A phenylalanine sits on a helix of the target, close to acidic loop residues and a set of strands. The target is a DNA-binding CsgD family transcriptional regulator from Pseudonocardiaceae, possibly just one domain of it.

Target sequence: MTDTYVVLAKRWKRGWELHVEGVGVTQANTLSKAEAVAREYIAFALDLEDENSFEVDVVPQLDAKLAEQVRSARADVRDAERRQREAAAKQREVAKKLGTSGLSGREIAAVLGLTPQRVSQLIGGSARK

Starting binder: SNEVTEEQMVELVSYLRGLKPGQKKRMAKHMGVKVLNENGIREIVEMAKDDPDLMYYLLRMLKGVAERAQ

Predicted complex (target, then binder):
Amino acid sequence: MTDTYVVLAKRWKRGWELHVEGVGVTQANTLSKAEAVAREYIAFALDLEDENSFEVDVVPQLDAKLAEQVRSARADVRDAERRQREAAAKQREVAKKLGTSGLSGREIAAVLGLTPQRVSQLIGGSARK
Amino acid sequence: SNEVTEEQMVELVSYLRGLKPGQKKRMAKHMGVKVLNENGIREIVEMAKDDPDLMYYLLRMLKGVAERAQ
Repeated sequence: MTDTYVVLAKRWKRGWELHVEGVGVTQANTLSKAEAVAREYIAFALDLEDENSFEVDVVPQLDAKLAEQVRSARADVRDAERRQREAAAKQREVAKKLGTSGLSGREIAAVLGLTPQRVSQLIGGSARK
Repeated sequence: SNEVTEEQMVELVSYLRGLKPGQKKRMAKHMGVKVLNENGIREIVEMAKDDPDLMYYLLRMLKGVAERAQ
């Protein structure tokens, strides 16, 4: 089993402080260099001969404002996906009602603003069989 | 403020002297000195004494190593 070292990268005025769990602290000028810098530091700090004998997992720690923005953006994506699923379910329900009322697939497509192929999928799945 | 202090230089020497042989080899390679003996340590301190950013980096890096040695 290969050891994995978790590195918490904290933003500061001159780059990123790299807090290596159980080992110590170093720093990198850019986040893109953080893994390489942490790897060298871990090998140095633990007196390891092979820098590639372990894994490094760099986790950026964002300040509260940026963390909230990331959380909000992810929530918005989830909400959009949920709304899409709900809209699809509503379309399916209405398409079935229109079919029961006697409309053809082409007529249903015209009413809903869908392709006839899409309507076939909605009603065909329901009729299934 | 922007200048390296005598306390920082003393601390750097102490950390470098406390390194294990393998760590001394890695530090020498990292700093571009031939060997981390007393002369190599002096060379590193001379590099860092007029470079506050380098001193800050070295002290932060070595502090974790020193704490583990205890």

Every structure and outcome here is computed, and none comes from an experiment. Edits are always to the binder, and each variant is compared with the template, the best design so far.

Q23V replaces a glutamine in helix 2 of the starting binder, which has no reliable placement on the target. Does the variant bind more tightly or more loosely?

Prediction: More loosely. The variant cannot be placed reliably either, so contacts offer no explanation.

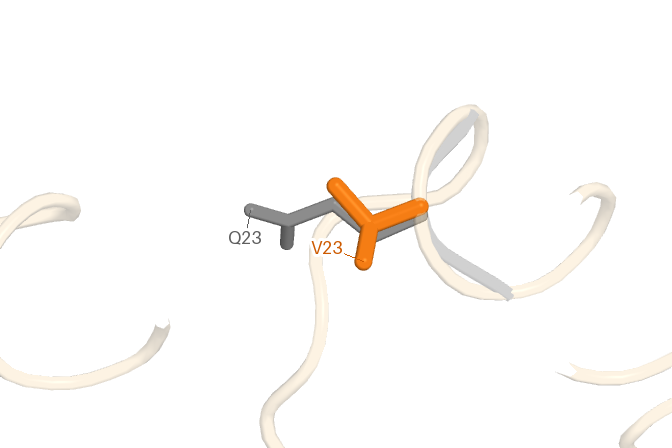
Q23V, with the old binder overlaid on the new pose, has no target residue near enough to draw; close-ups show old side chains gray, new ones orange and target residues blue. These views use one predicted model apiece and draw its polar contacts as dashes; the description keeps to bonds found in a majority of the models.

G64P replaces a glycine in helix 4, also without known contacts. What does this do to binding?

Prediction: Binding becomes much stronger. The binder now docks convincingly, with P64 against target G24. Proline's compact ring may suit the space over a residue with no side chain. This variant becomes the template.

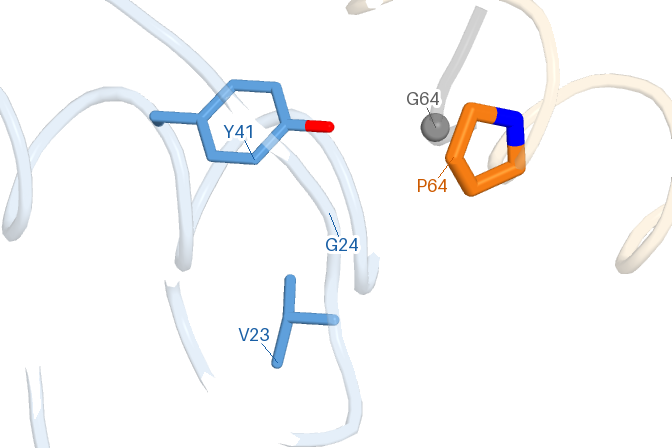
G64P beside target V23, G24 and Y41.

R60K changes a helix 4 arginine that forms a salt bridge with target E17. Is binding preserved?

Prediction: Yes, essentially. Lysine keeps the bridge and also touches target V25, suggesting that either positive side chain serves. The template keeps R60.

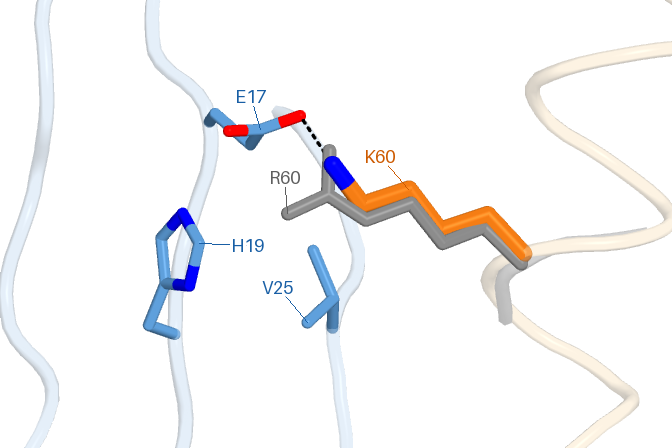
R60K with target E17, H19 and V25.

P64V replaces the proline resting on target G24. Is this variant worse at binding?

Prediction: Yes, far worse. Valine still touches G24, but binder M61 loses its backbone hydrogen bond to target Y41, and binder R68 loses its bond to the target V23 backbone. Proline probably shapes helix 4 in a way that positions these neighbors.

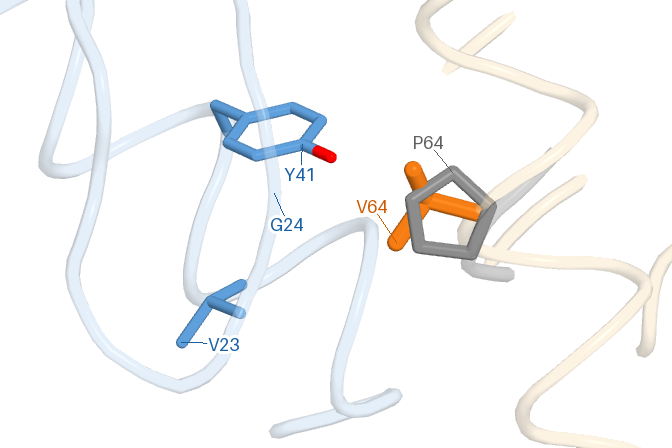
P64V near target V23, G24 and Y41.

V65K and R68L both alter helix 4. V65 lies against target A45, while R68 hydrogen-bonds to the target V23 backbone and leans on target L46. Is binding tighter or looser?

Prediction: Much looser, with no dependable docking. Lysine brings charge to a nonpolar contact and leucine cannot make arginine's hydrogen bond, so either could be responsible.

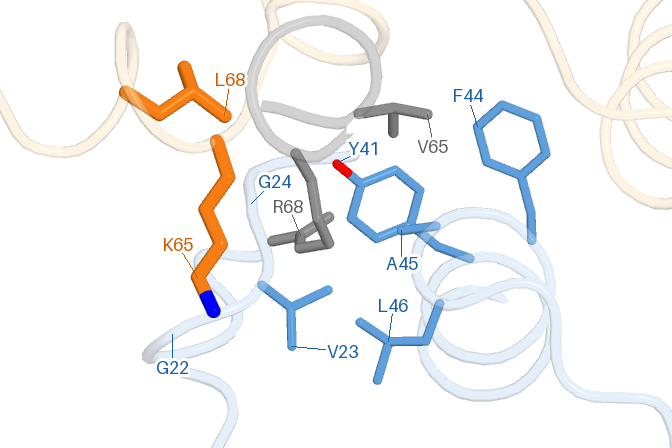
V65K and R68L overlaid on the template's pose, with target V23, A45 and L46.

K20H changes a loop residue that grazes target D47. It comes with R26L in helix 2, where arginine contacts target A43 and F44, hydrogen-bonds to the backbone of target L48 and E49, and pairs with target E51. What is the consequence for binding?

Prediction: It becomes much weaker, and the placement is uncertain. Losing arginine's polar network is the likelier cause, though K20H may contribute.

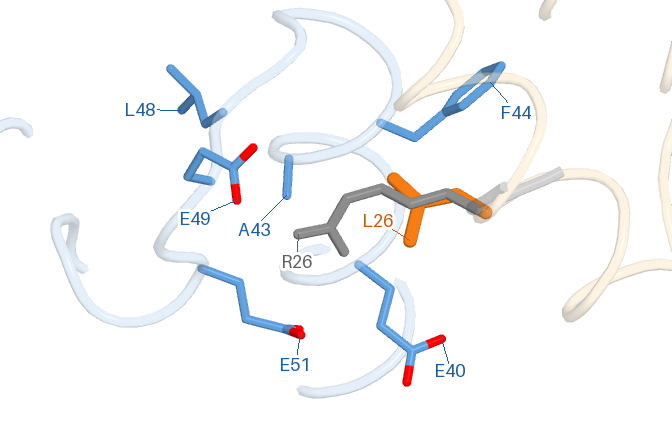
R26L overlaid on the template's pose, with target F44, L48, E49 and E51.

G22E replaces a helix 2 glycine that just brushes target D47. Does binding hold up?

Prediction: No, it is reduced. The glutamate also just brushes D47, and binder M61 comes away from target F44. Repulsion between the two acids is a plausible reason.

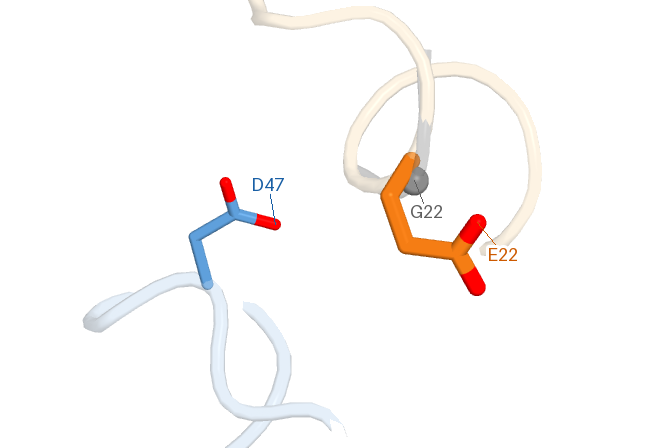
G22E next to target D47.

E3V, in a loop, and E46D, in helix 3, change residues with no lasting target contact. Is this variant worse than the template?

Prediction: No, it binds better. Neither new residue holds a contact, so the interface does not explain the gain, and neither edit can be credited alone. Both enter the template.

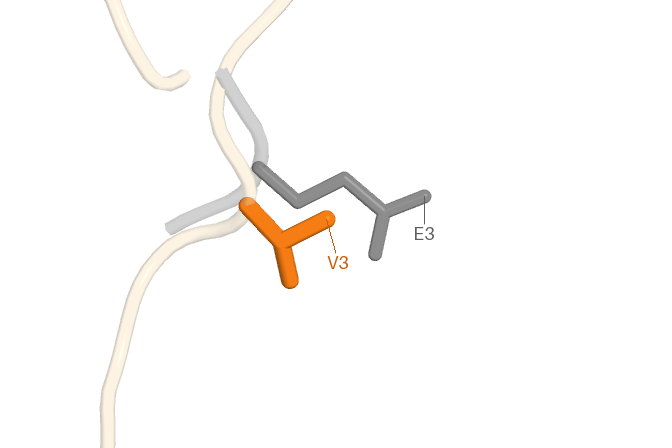
E3V, with no target residue close enough to draw.

P64F replaces the proline on target G24. Alongside it, R68E replaces the arginine that touches target L46 and now bonds to the backbone of target G22 and V23. Does the variant bind more tightly or more loosely?

Prediction: Far more loosely, with no credible pose. Phenylalanine may be too bulky or lack proline's backbone effect, and glutamate cannot donate hydrogen bonds to backbone carbonyls. Their effects cannot be separated.

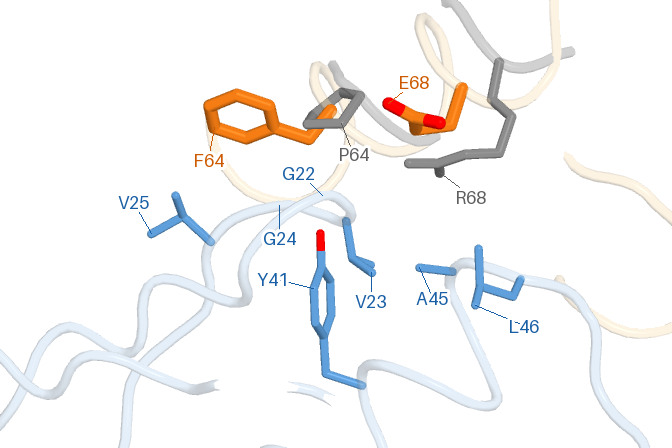
P64F and R68E with target G22, V23, G24 and L46.

Y57S replaces a helix 4 tyrosine that hydrogen-bonds to target T26 and lies against target T26 and Q27. How does binding respond?

Prediction: It is about unchanged. Serine only skims Q27, and binder M61 leaves target F44, so tyrosine's contacts apparently add little overall. The template keeps Y57.

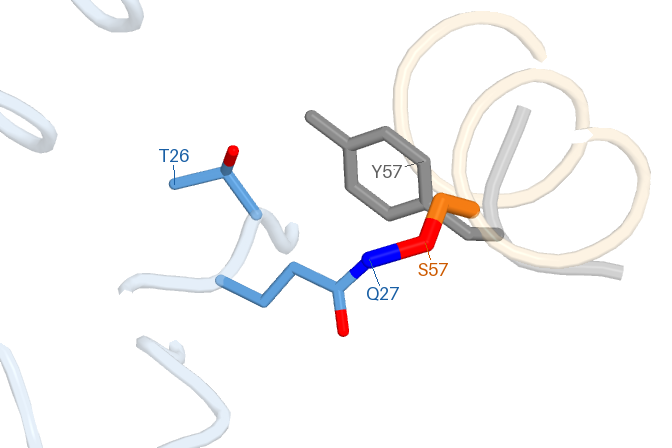
Y57S beside target T26 and Q27.

L19V shortens a loop leucine resting on target F44, while R68T replaces the arginine that reaches target G22, V23 and L46. Is binding preserved?

Prediction: No, it is greatly reduced, and docking becomes unreliable. Both shorter side chains may fall short of their partners. Position 68 is again suspect, but has not changed alone.

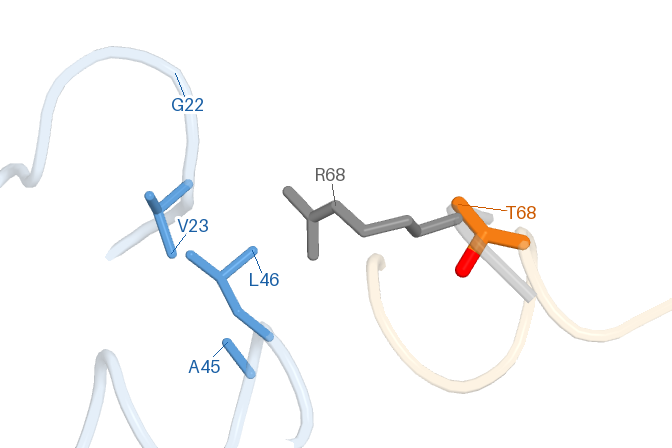
R68T with target G22, V23, A45 and L46.

R26I replaces the arginine that contacts target A43 and F44, bonds to the target L48 backbone and pairs with target E51. D51N changes a binder loop residue at the fringe of target R14. Is this variant worse at binding?

Prediction: Yes, far worse. I26 keeps only F44 and N51 has no stable contact, although binder R68 gains packing against target V23. As with leucine, a nonpolar residue at 26 seems a poor substitute, but D51N may share the blame.

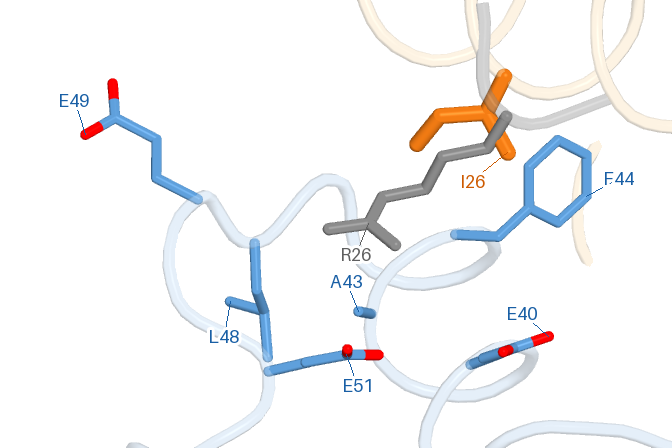
R26I with target A43, F44, L48 and E51.

Y57M replaces the tyrosine on target T26 and Q27, which also hydrogen-bonds to T26. Is binding tighter or looser?

Prediction: Tighter. Methionine gives up the hydrogen bond but packs against target W12, E17, T26 and Q27. Binder D53, Y56 and M61 gain contacts with target K13, W12 and T26, respectively, while D53 loses its salt bridge to target R14 and M61 leaves target F44. The flexible, nonpolar chain probably fits this surface more closely than a rigid ring. M57 joins the template.

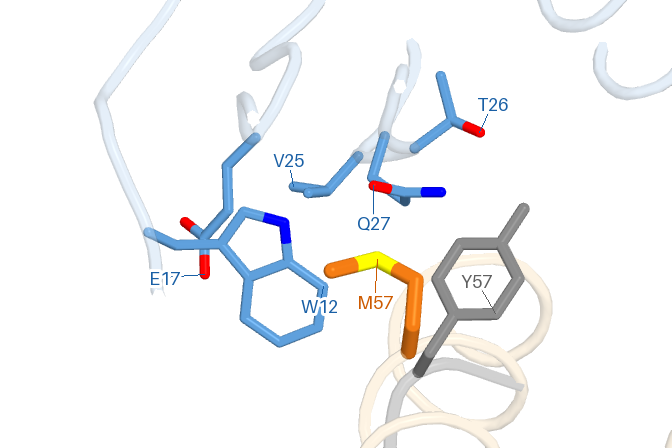
Y57M among target W12, E17, V25, T26 and Q27.

L19E in the loop and M27L in helix 2 change two residues that lie against target F44. What happens to binding?

Prediction: It becomes much weaker. Both still touch F44, but the binder shifts. Its Q23 loses a hydrogen bond to the target A45 backbone, and its R26 loses both a bond to the target E49 backbone and the bridge to target E51. A charge beside the aromatic ring, or leucine's branched shape, could cause the displacement.

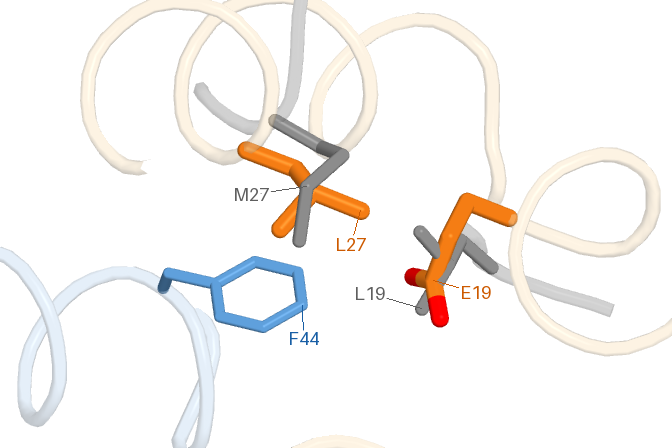
L19E and M27L around target F44.

M57A trims the methionine spanning target W12, E17, T26 and Q27. Is binding maintained?

Prediction: No, it drops sharply. Alanine only grazes Q27, and a new contact between binder K20 and target D47 does not compensate. Like serine, it is presumably too short for methionine's packing.

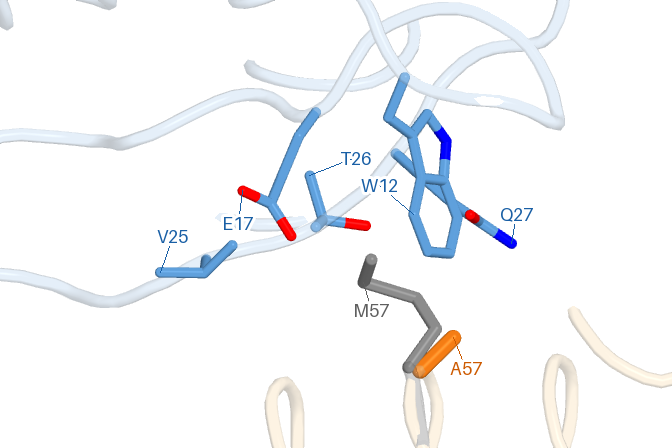
M57A with target W12, E17, V25, T26 and Q27.

V3E restores glutamate at a position without lasting target contact, and M57Y restores tyrosine where methionine meets target W12, E17, T26 and Q27. Is this variant worse than the template?

Prediction: Yes, far worse. Tyrosine regains its T26 hydrogen bond but misses W12 and E17, and the contact changes at binder D53, Y56 and M61 reverse. This fits a preference for methionine, though V3E may add to the loss despite making no stable contact.

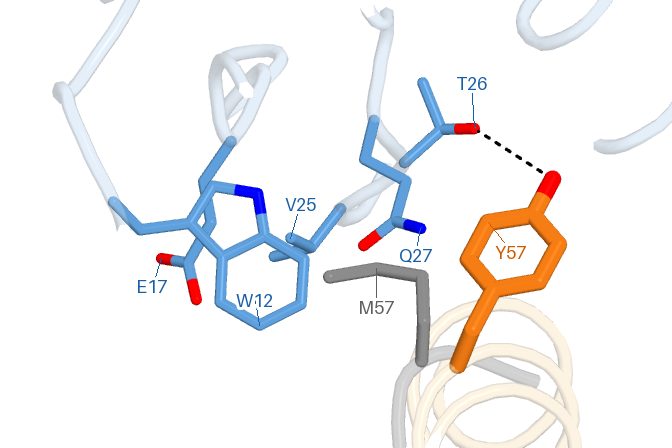
M57Y with target W12, E17, V25, T26 and Q27.

The best design overall carries E3V, E46D, Y57M and G64P. It is predicted to bind far better than the start, with a confidently modelled interface.

Final binder: SNVVTEEQMVELVSYLRGLKPGQKKRMAKHMGVKVLNENGIREIVDMAKDDPDLMYMLLRMLKPVAERAQ

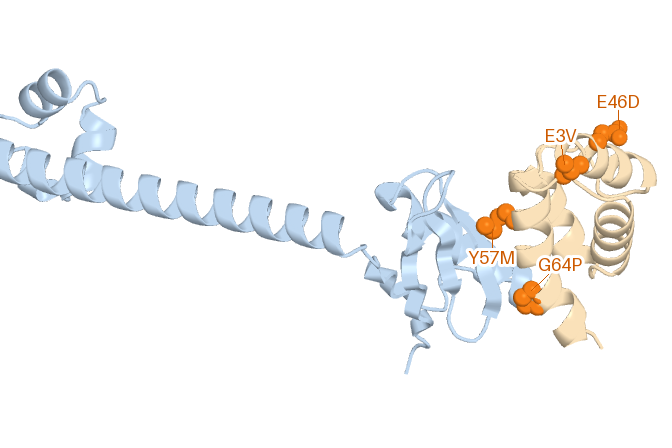
The final complex, with the target pale blue, the binder pale orange and side chains that differ from the start as orange spheres.

The predictions favor a binder that surrounds target F44 with nonpolar side chains, here L19, M27, L62 and V65, while binder Q23 hydrogen-bonds to the backbone of target F44 and A45. Along helix 4, they favor proline at 64 over target G24, methionine at 57 reaching target W12, M61 against target T26 and Y41, and a positive residue at 60 for target E17. Binder D51 and D53 pair with target R14 and K13.

Arginine appears preferred at 26, for target E51 and the nearby backbone, and at 68, for the target V23 backbone, although both were changed only in paired edits. The predictions argue against valine at 23 or 64, glutamate at 22 beside target D47, and shrinking M57. Less certainly, they discourage charged residues at 19 and 65, on the nonpolar patch around target F44 and A45.